Mutational trials of a minibinder against a Pseudomonas transglycosylase SLT domain-containing protein

Target sequence: MRKTLRIIVFSTAAACTAPNVFAFDLRGTVWEEFGKPKALDPLLLYAVALQESRIAAGGSKVRPHPYAINCKGTGAFYPETRVKAEEILRRELKRTNLCDVGLMQVNIRWNGYRVDRVEDLFELRTNVKVGAQILREAIDARPGDMELAIGGYNTQNPDLEETSRDYARKVLSIWRRLQILSAQVK

Starting binder sequence (67 residues): MKENFPEVDLEADKDNDKDYKDGLFSLFVFIFKKKNGLLDEELSEDELKKLRKKFDEYYDKYVKKSQ

The predicted pose of the binder on its target:
């Protein structure tokens, strides 16, 4: 009985060596391209994108969504194509400009001035570039408070500091998980 | 471009409170490196110990006290 129980545990441990972690590597991606010049860890950018727009990607896995839309009053949409996403956004913009768009959920009301056309926020490189700049600015705005630095991506309203800190807690937890997973791929 | 949306399992082996604190320390180290022009450098063990001590003081003062 003694060896049999430990053999069962050993077999379970051997099954845990399946190479499902080998896919996680942000080197050579837009997260590195737009993160590093702004002195931002690519894993931190991806953690923000996951917090903002993650969807199920099969099994227990997630990924950020390039076409995510979240407008005040109607909630979230996850259209499968950019064409459908633009259609939804144009409809929603007739009612409100408080809309978060794409991978990093760039808000049109506060940050739409950063792009020539708001529909460009569905484009991968544009969204990540703009999101990286917003995150850099949020961190720089709060040099004495690291939690509010990250949470400033979500809100800089001083009446919402607990909301900002809760957001930062979620992002920083994801960031650490990504660091662990990225190190296992190495 | 390489794969830009790599899938990740965030639930395996997660420990939310430990992951949060360790993530915050990673940010603390990152800010220190940026301020000192060391972003491409690997810090020595002694340097990391000094930073951890400063971080624990920051964490206790500003984060753990719900400030």
């Amino acid at each position: 009985m003694r060896k049999t129980l430990r053999i069962i545990v050993f077999s379970t441990a051997a099954a845990c060596t399946a190479p499902n972690v080998f896919a996680f590597d942000l080197r050579g991606t837009v997260w590195e391209e737009f993160g590093k010049p702004k002195a931002l860890d690519p894993l931190l950018l991806y953690a923000v994108a996951l917090q903002e727009s993650r969807i199920a990607a099969g099994g227990s896995k997630v990924r950020p969504h390039p076409y995510a839309i979240n407008c005040k009053g109607t909630g979230a949409f996850y259209p499968e194509t950019r064409v459908k996403a633009e259609e939804i956004l144009r409809r929603e913009l007739k009612r409100t400009n408080l809309c978060d768009v794409g991978l990093m959920q760039v808000n049109i009301r506060w940050n739409g001035y950063r792009v020539d056309r708001v529909e460009d926020l569905f484009e991968l490189r544009t969204n990540v570039k703009v999101g990286a700049q917003i995150l850099r600015e949020a961190i720089d705005a709060r040099p004495g408070d690291m939690e509010l630095a990250i949470g400033g991506y979500n809100t800089q309203n001083p009446d919402l500091e607990e909301t900002s800190r809760d957001y930062a807690r979620k992002v920083l937890s994801i960031w650490r998980r990504l660091q662990i997973l990225s190190a296992q791929v190495k | 471009m390489k794969e830009n949306f790599p899938e990740v399992d965030l639930e395996a082996d997660k420990d939310n409170d430990k992951d949060y604190k360790d993530g915050l320390f990673s940010l603390f180290v990152f800010i220190f490196k940026k301020k000192n022009g060391l972003l491409d450098e690997e810090l020595s063990e002694d340097e990391l110990k000094k930073l951890r001590k400063k971080f624990d003081e920051y964490y206790d003062k500003y984060v753990k006290k719900s400030q």

The binder's long N-terminal loop ran across target Phe24, Tyr46 and the strand around Val62, then along the helix bearing Arg176 and Arg177. Its first helix lay against target Met146, Ile150 and Trp175.

All structures and binding outcomes described here were computed, and none was measured. Each trial was compared with the parent, the best design up to that point. Mutated residues belong to the binder, and the partners they contact belong to the target.

Trial 1. E7P+D17T. Glu7 lay against Ala57 and Lys61, and Asp17 formed a salt bridge with Arg169. Predicted binding was essentially unchanged, and the parent was kept. Pro7 touched Lys61 and Arg63, while Thr17 had no lasting partner. New salt bridges from binder Glu3 to target Arg63 and binder Glu11 to target Arg177 may have offset the lost one.

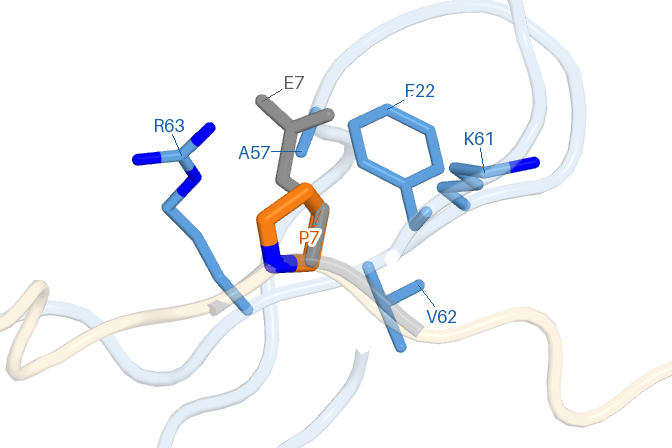
E7P near target Ala57, Lys61 and Arg63, with the old side chain gray, the new one orange and target residues blue. Only one of the repeated predictions is pictured each time, with dashes for its possible hydrogen bonds; some don't hold up in repeat predictions, and the text doesn't count them.

Trial 2. N4M+L27D+F28Q. Asn4 hydrogen-bonded to Val30 and Trp31 and touched Leu124. Leu27 rested on Met146, Ile150 and Trp175, and Phe28 on Met146. The variant was predicted to bind worse and could not be placed reliably on the target. Putting a charge and a polar amide against a hydrophobic patch was a plausible cause.

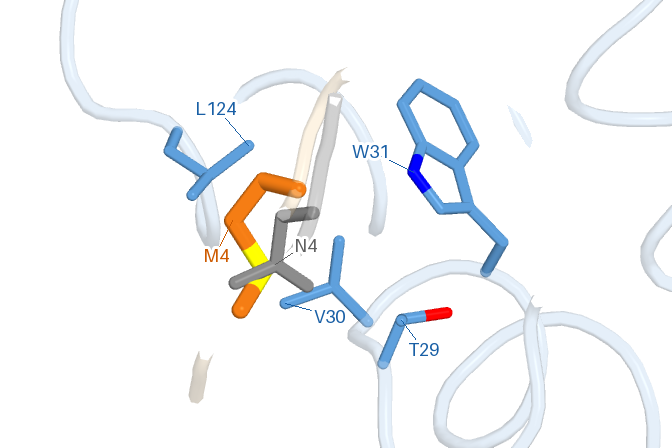
N4M beside target Val30, Trp31 and Leu124.

Trial 3. D9E+Y58L. Asp9 hydrogen-bonded to Ser60, and Tyr58, in the second helix, leaned on Met146. Predicted binding was reduced, and the binding mode became uncertain. The longer glutamate may have fitted Ser60 poorly, or leucine may have covered less of Met146.

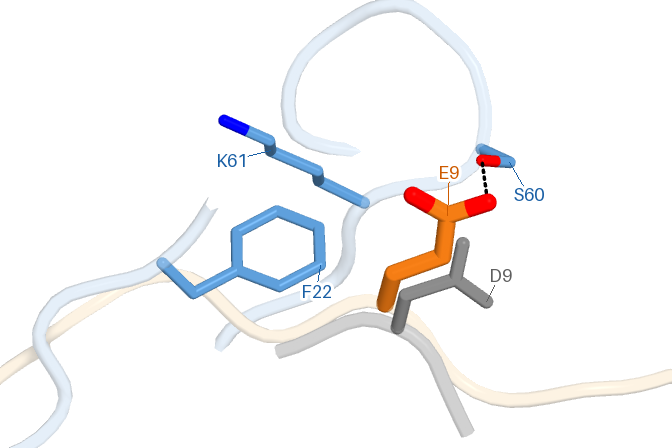
D9E beside target Ser60 and Lys61.

Trial 4. K2I+E3V+K14R. These loop residues only grazed the target, Lys2 at Arg27 to Thr29, Glu3 at Thr29 and Lys14 at Arg177. There was no appreciable change in predicted binding, so the parent stood. Ile2 settled on Gly28 and Thr29, Val3 remained marginal and Arg14 found no stable contact. The positions seemed too peripheral to matter much.

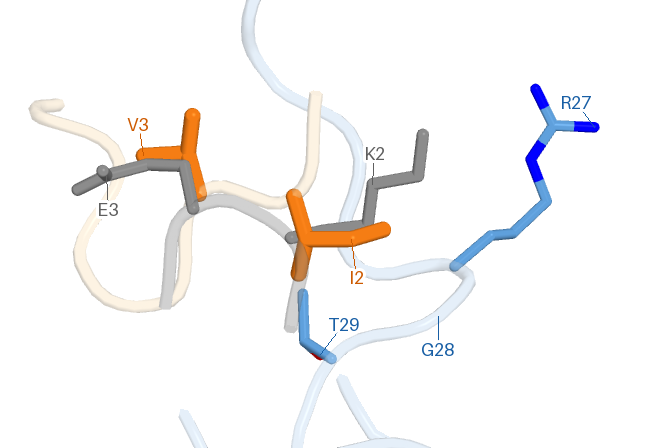
K2I and E3V near target Arg27, Gly28 and Thr29.

Trial 5. N4E+D13S+L27V. Asn4 bonded to Val30 and Trp31, the Asp13 backbone bonded to Arg177, and Leu27 occupied the Met146 patch. Predicted binding was reduced, with no dependable model of the complex. Valine, shorter and less suited to a helix, may have underfilled the patch, although its effect was not isolated.

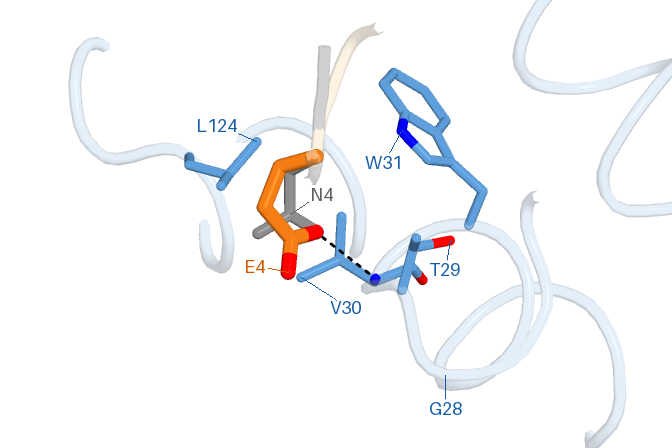
N4E beside target Thr29, Val30, Trp31 and Leu124.

Trial 6. E7F+D13H. Glu7 contacted Ala57 and Lys61, and Asp13 met Arg177 through its backbone. This pair was predicted to bind worse, and its placement was unresolved. Both mutations put a ring in place of an acid near basic target residues, but the contacts established no cause.

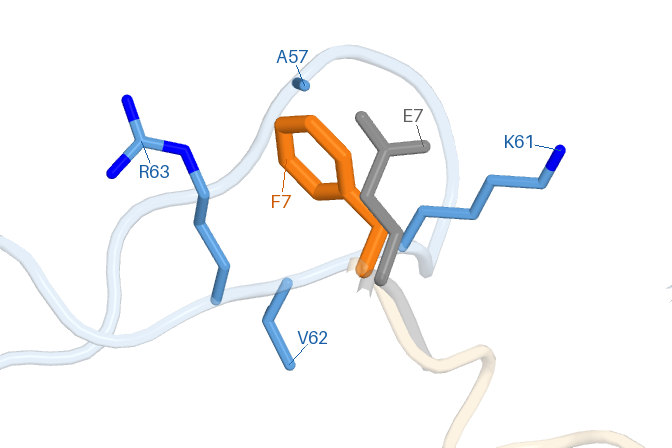
E7F among target Ala57, Lys61 and Arg63.

Trial 7. V8H+L10I+L24M. Val8 sat among Phe24, Leu50, Leu178 and Leu181 and paired its backbone with Val62. Leu10 touched Val62 and Ile174, and Leu24 touched Met146 and Leu172. Predicted binding was reduced, and no convincing arrangement emerged. A larger, polar histidine probably suited valine's hydrophobic pocket poorly, though the other mutations could have contributed.

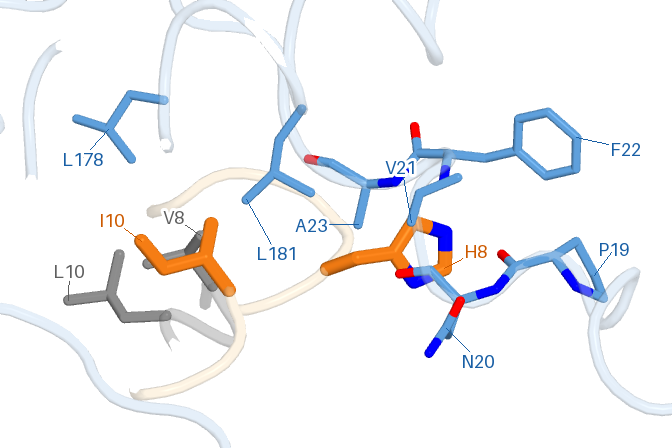
V8H and L10I, with the variant laid onto the parent's pose, near target Phe22, Leu178 and Leu181.

Trial 8. N4D+E7L+I31P. Asn4 engaged Val30 and Trp31, Glu7 lay on Ala57 and Lys61, and Ile31 touched Met146. The design was predicted to bind worse, with no well-defined position on the target. Proline may have distorted the first helix, and aspartate cannot donate a side-chain hydrogen bond as asparagine can.

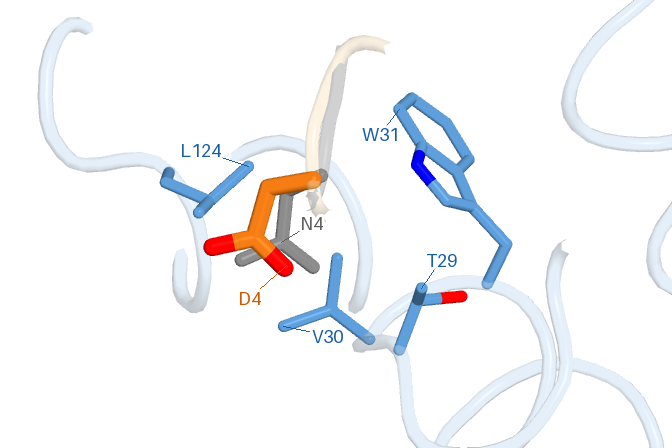
N4D beside target Val30, Trp31 and Leu124.

Trial 9. D13S+F30S+Y62W. Asp13 made its backbone bond to Arg177, Phe30 rested on Ala39, and Tyr62 had no consistent partner. Predicted binding was improved, and this variant became the parent. Ser13 kept the backbone bond. Ser30 hydrogen-bonded to Arg136 and the Ala39 backbone, while Trp62 reached Glu147 and Leu172. A small hydroxyl seemed to suit this polar edge, and the larger ring added contact, but their contributions could not be separated.

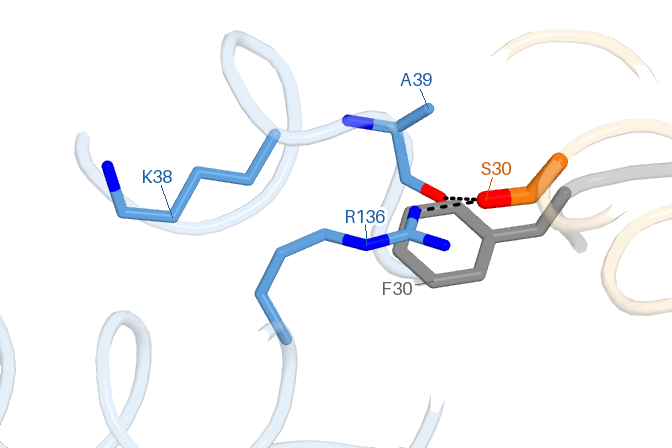
F30S, with the old binder laid onto the new pose, near target Lys38, Ala39 and Arg136.

Trial 10. L10P+L27F. In the new parent, Leu10 contacted Val62, Ile174 and Arg177, also bonding to the last through its backbone. Leu27 nestled among Ile139, Met146, Ile150 and Trp175. Predicted binding was reduced, and the complex could not be modelled with confidence. Proline may have constrained the loop, or phenylalanine may have fitted leucine's space badly.

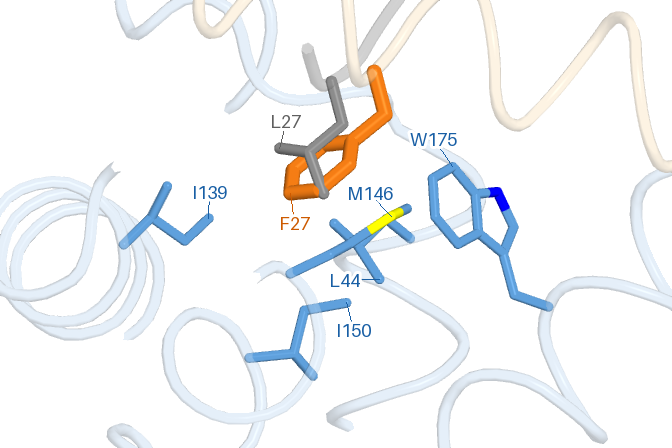
L27F among target Ile139, Met146, Ile150 and Trp175.

Trial 11. D17P+S30P. Asp17 now formed a salt bridge with Arg176, and Ser30 bonded to Ala39 and Arg136. The variant was predicted to bind far worse and lacked a reliable placement. Proline at position 30 removed the hydroxyl and probably disrupted the helix, while Pro17 may have restricted the loop.

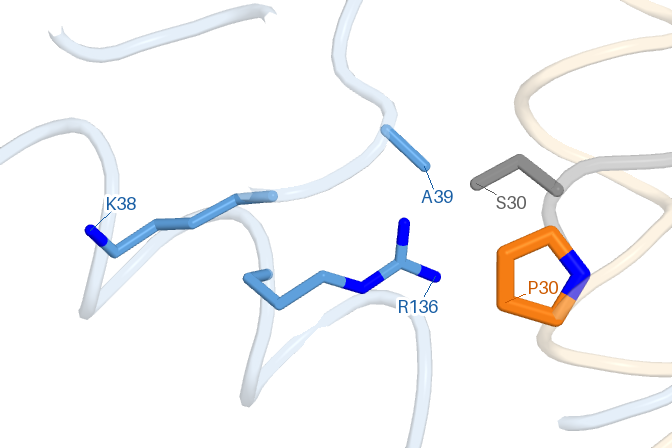
S30P beside target Lys38, Ala39 and Arg136.

Trial 12. D17S+G23L. Asp17 paired with Arg176, and Gly23, in the first helix, only brushed Trp175 and Gln179. Predicted binding was greatly improved, making this the next parent. Leu23 packed against Leu172, Trp175 and Arg176, whereas Ser17 made no persistent contact. Further away, binder Phe5 gained contacts with target Tyr46 and Pro64. Leucine probably filled vacant space and steadied the helix, although it was not tested alone.

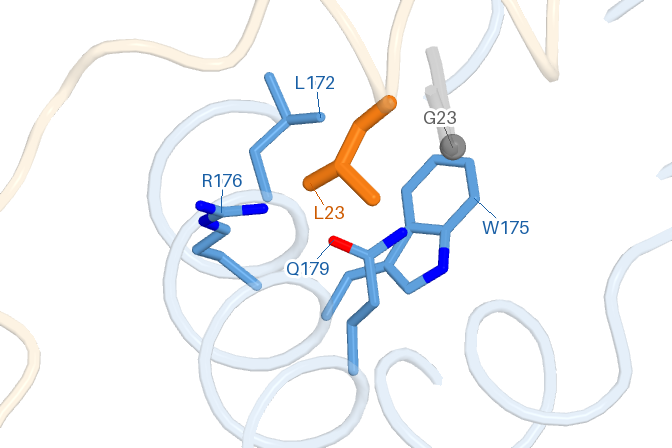
G23L beside target Leu172, Trp175, Arg176 and Gln179.

Trial 13. Y20R+S26Q. Tyr20 lay across Leu172, Ser173 and Arg176, and Ser26 scarcely reached Trp175. Predicted binding was reduced. Gln26 made contact with Trp175, but Arg20 retained only Leu172 and Ser173. Replacing an aromatic ring with a positive charge beside the target's arginines was the likely cost.

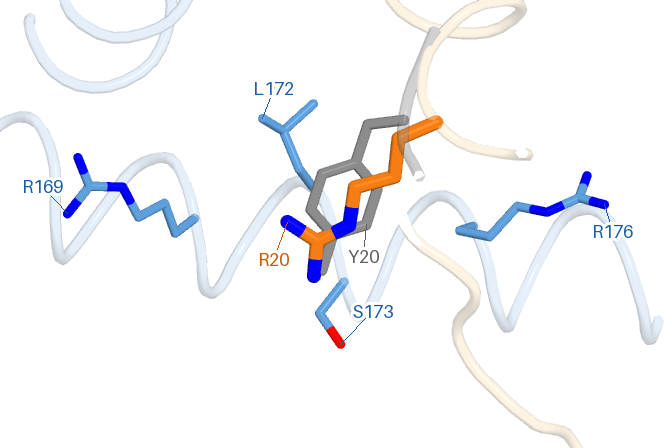
Y20R among target Arg169, Leu172, Ser173 and Arg176.

Trial 14. L10I+S30Y. Leu10 fitted among Val62, Ile174, Arg177 and Leu178, and Ser30 bridged Ala39 and Arg136. A large reduction in binding was predicted, and the binder's position became uncertain. Tyrosine was probably too bulky to reproduce serine's bonds. Isoleucine's different branching may also have mattered, since L10I appeared in trial 7 too.

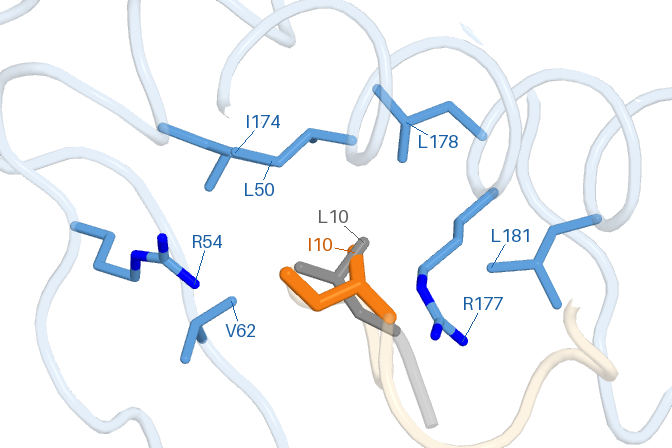
L10I among target Val62, Ile174, Arg177 and Leu178.

Trial 15. E3K+N4E+L39V. Glu3 skimmed Thr29, Asn4 bonded to Val30 and Trp31, and Leu39 touched Lys38 and Ala39. The variant was predicted to bind worse. Lys3 stayed marginal, Glu4 kept both hydrogen bonds, and Val39 touched Pro37 and Ala39. Binder Glu11 lost its salt bridge to target Arg177, but the contacts did not clearly explain the decline.

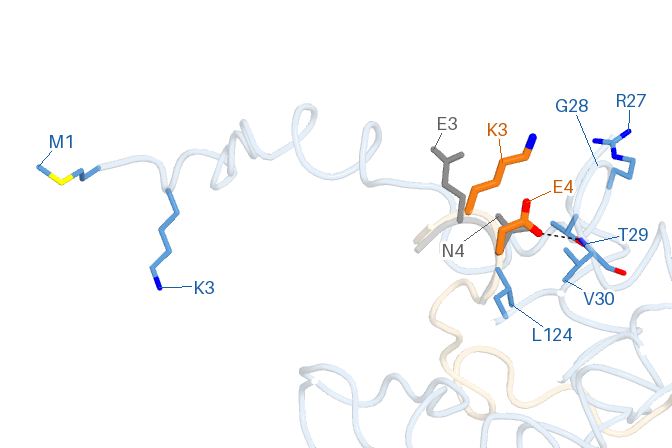
N4E and E3K near target Thr29, Val30 and Leu124.

The best design came from trial 12 and carried D13S+D17S+G23L+F30S+Y62W. It was predicted to bind far better than the starting binder, with a confidently modelled interface.

Final binder sequence: MKENFPEVDLEASKDNSKDYKDLLFSLFVSIFKKKNGLLDEELSEDELKKLRKKFDEYYDKWVKKSQ

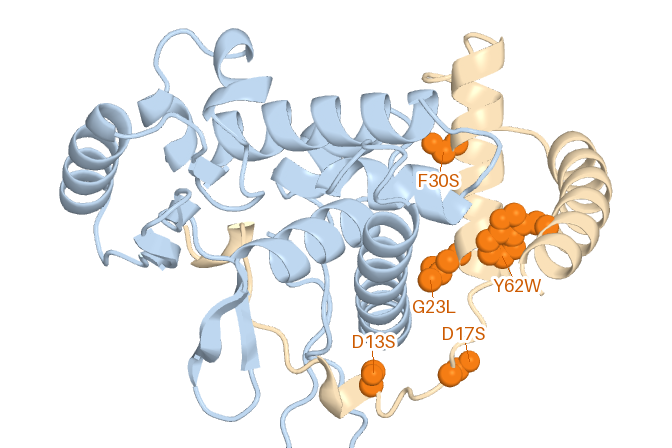
The final complex, with the target pale blue, the binder pale orange and side chains that differ from the start shown as orange spheres.

The predictions favored a binder that covered two hydrophobic regions, although mutations were always combined and single-position preferences remain inferences. In the loop, binder Phe5, Pro6, Val8 and Leu10 supplied nonpolar side chains to the surface around target Phe24, Tyr46, Val62 and Leu178. Binder Asn4 and Asp9 added hydrogen bonds to target Val30 and Ser60. In the first helix, leucines at binder positions 23, 24 and 27, with Phe28 and Ile31, covered the surface around target Ile139, Met146, Ile150, Leu172 and Trp175.

Around these regions, the predictions favored a small hydroxyl at binder position 30, facing target Ala39 and Arg136, and aromatic rings at positions 20, 58 and 62. Binder positions 2, 3, 14 and 17 appeared more tolerant. They disfavored variants with proline in the first helix, polar residues at the hydrophobic anchors, reshaped side chains at positions 10 and 27, a bulky replacement for Ser30, or a positive charge at position 20 beside the target's arginines.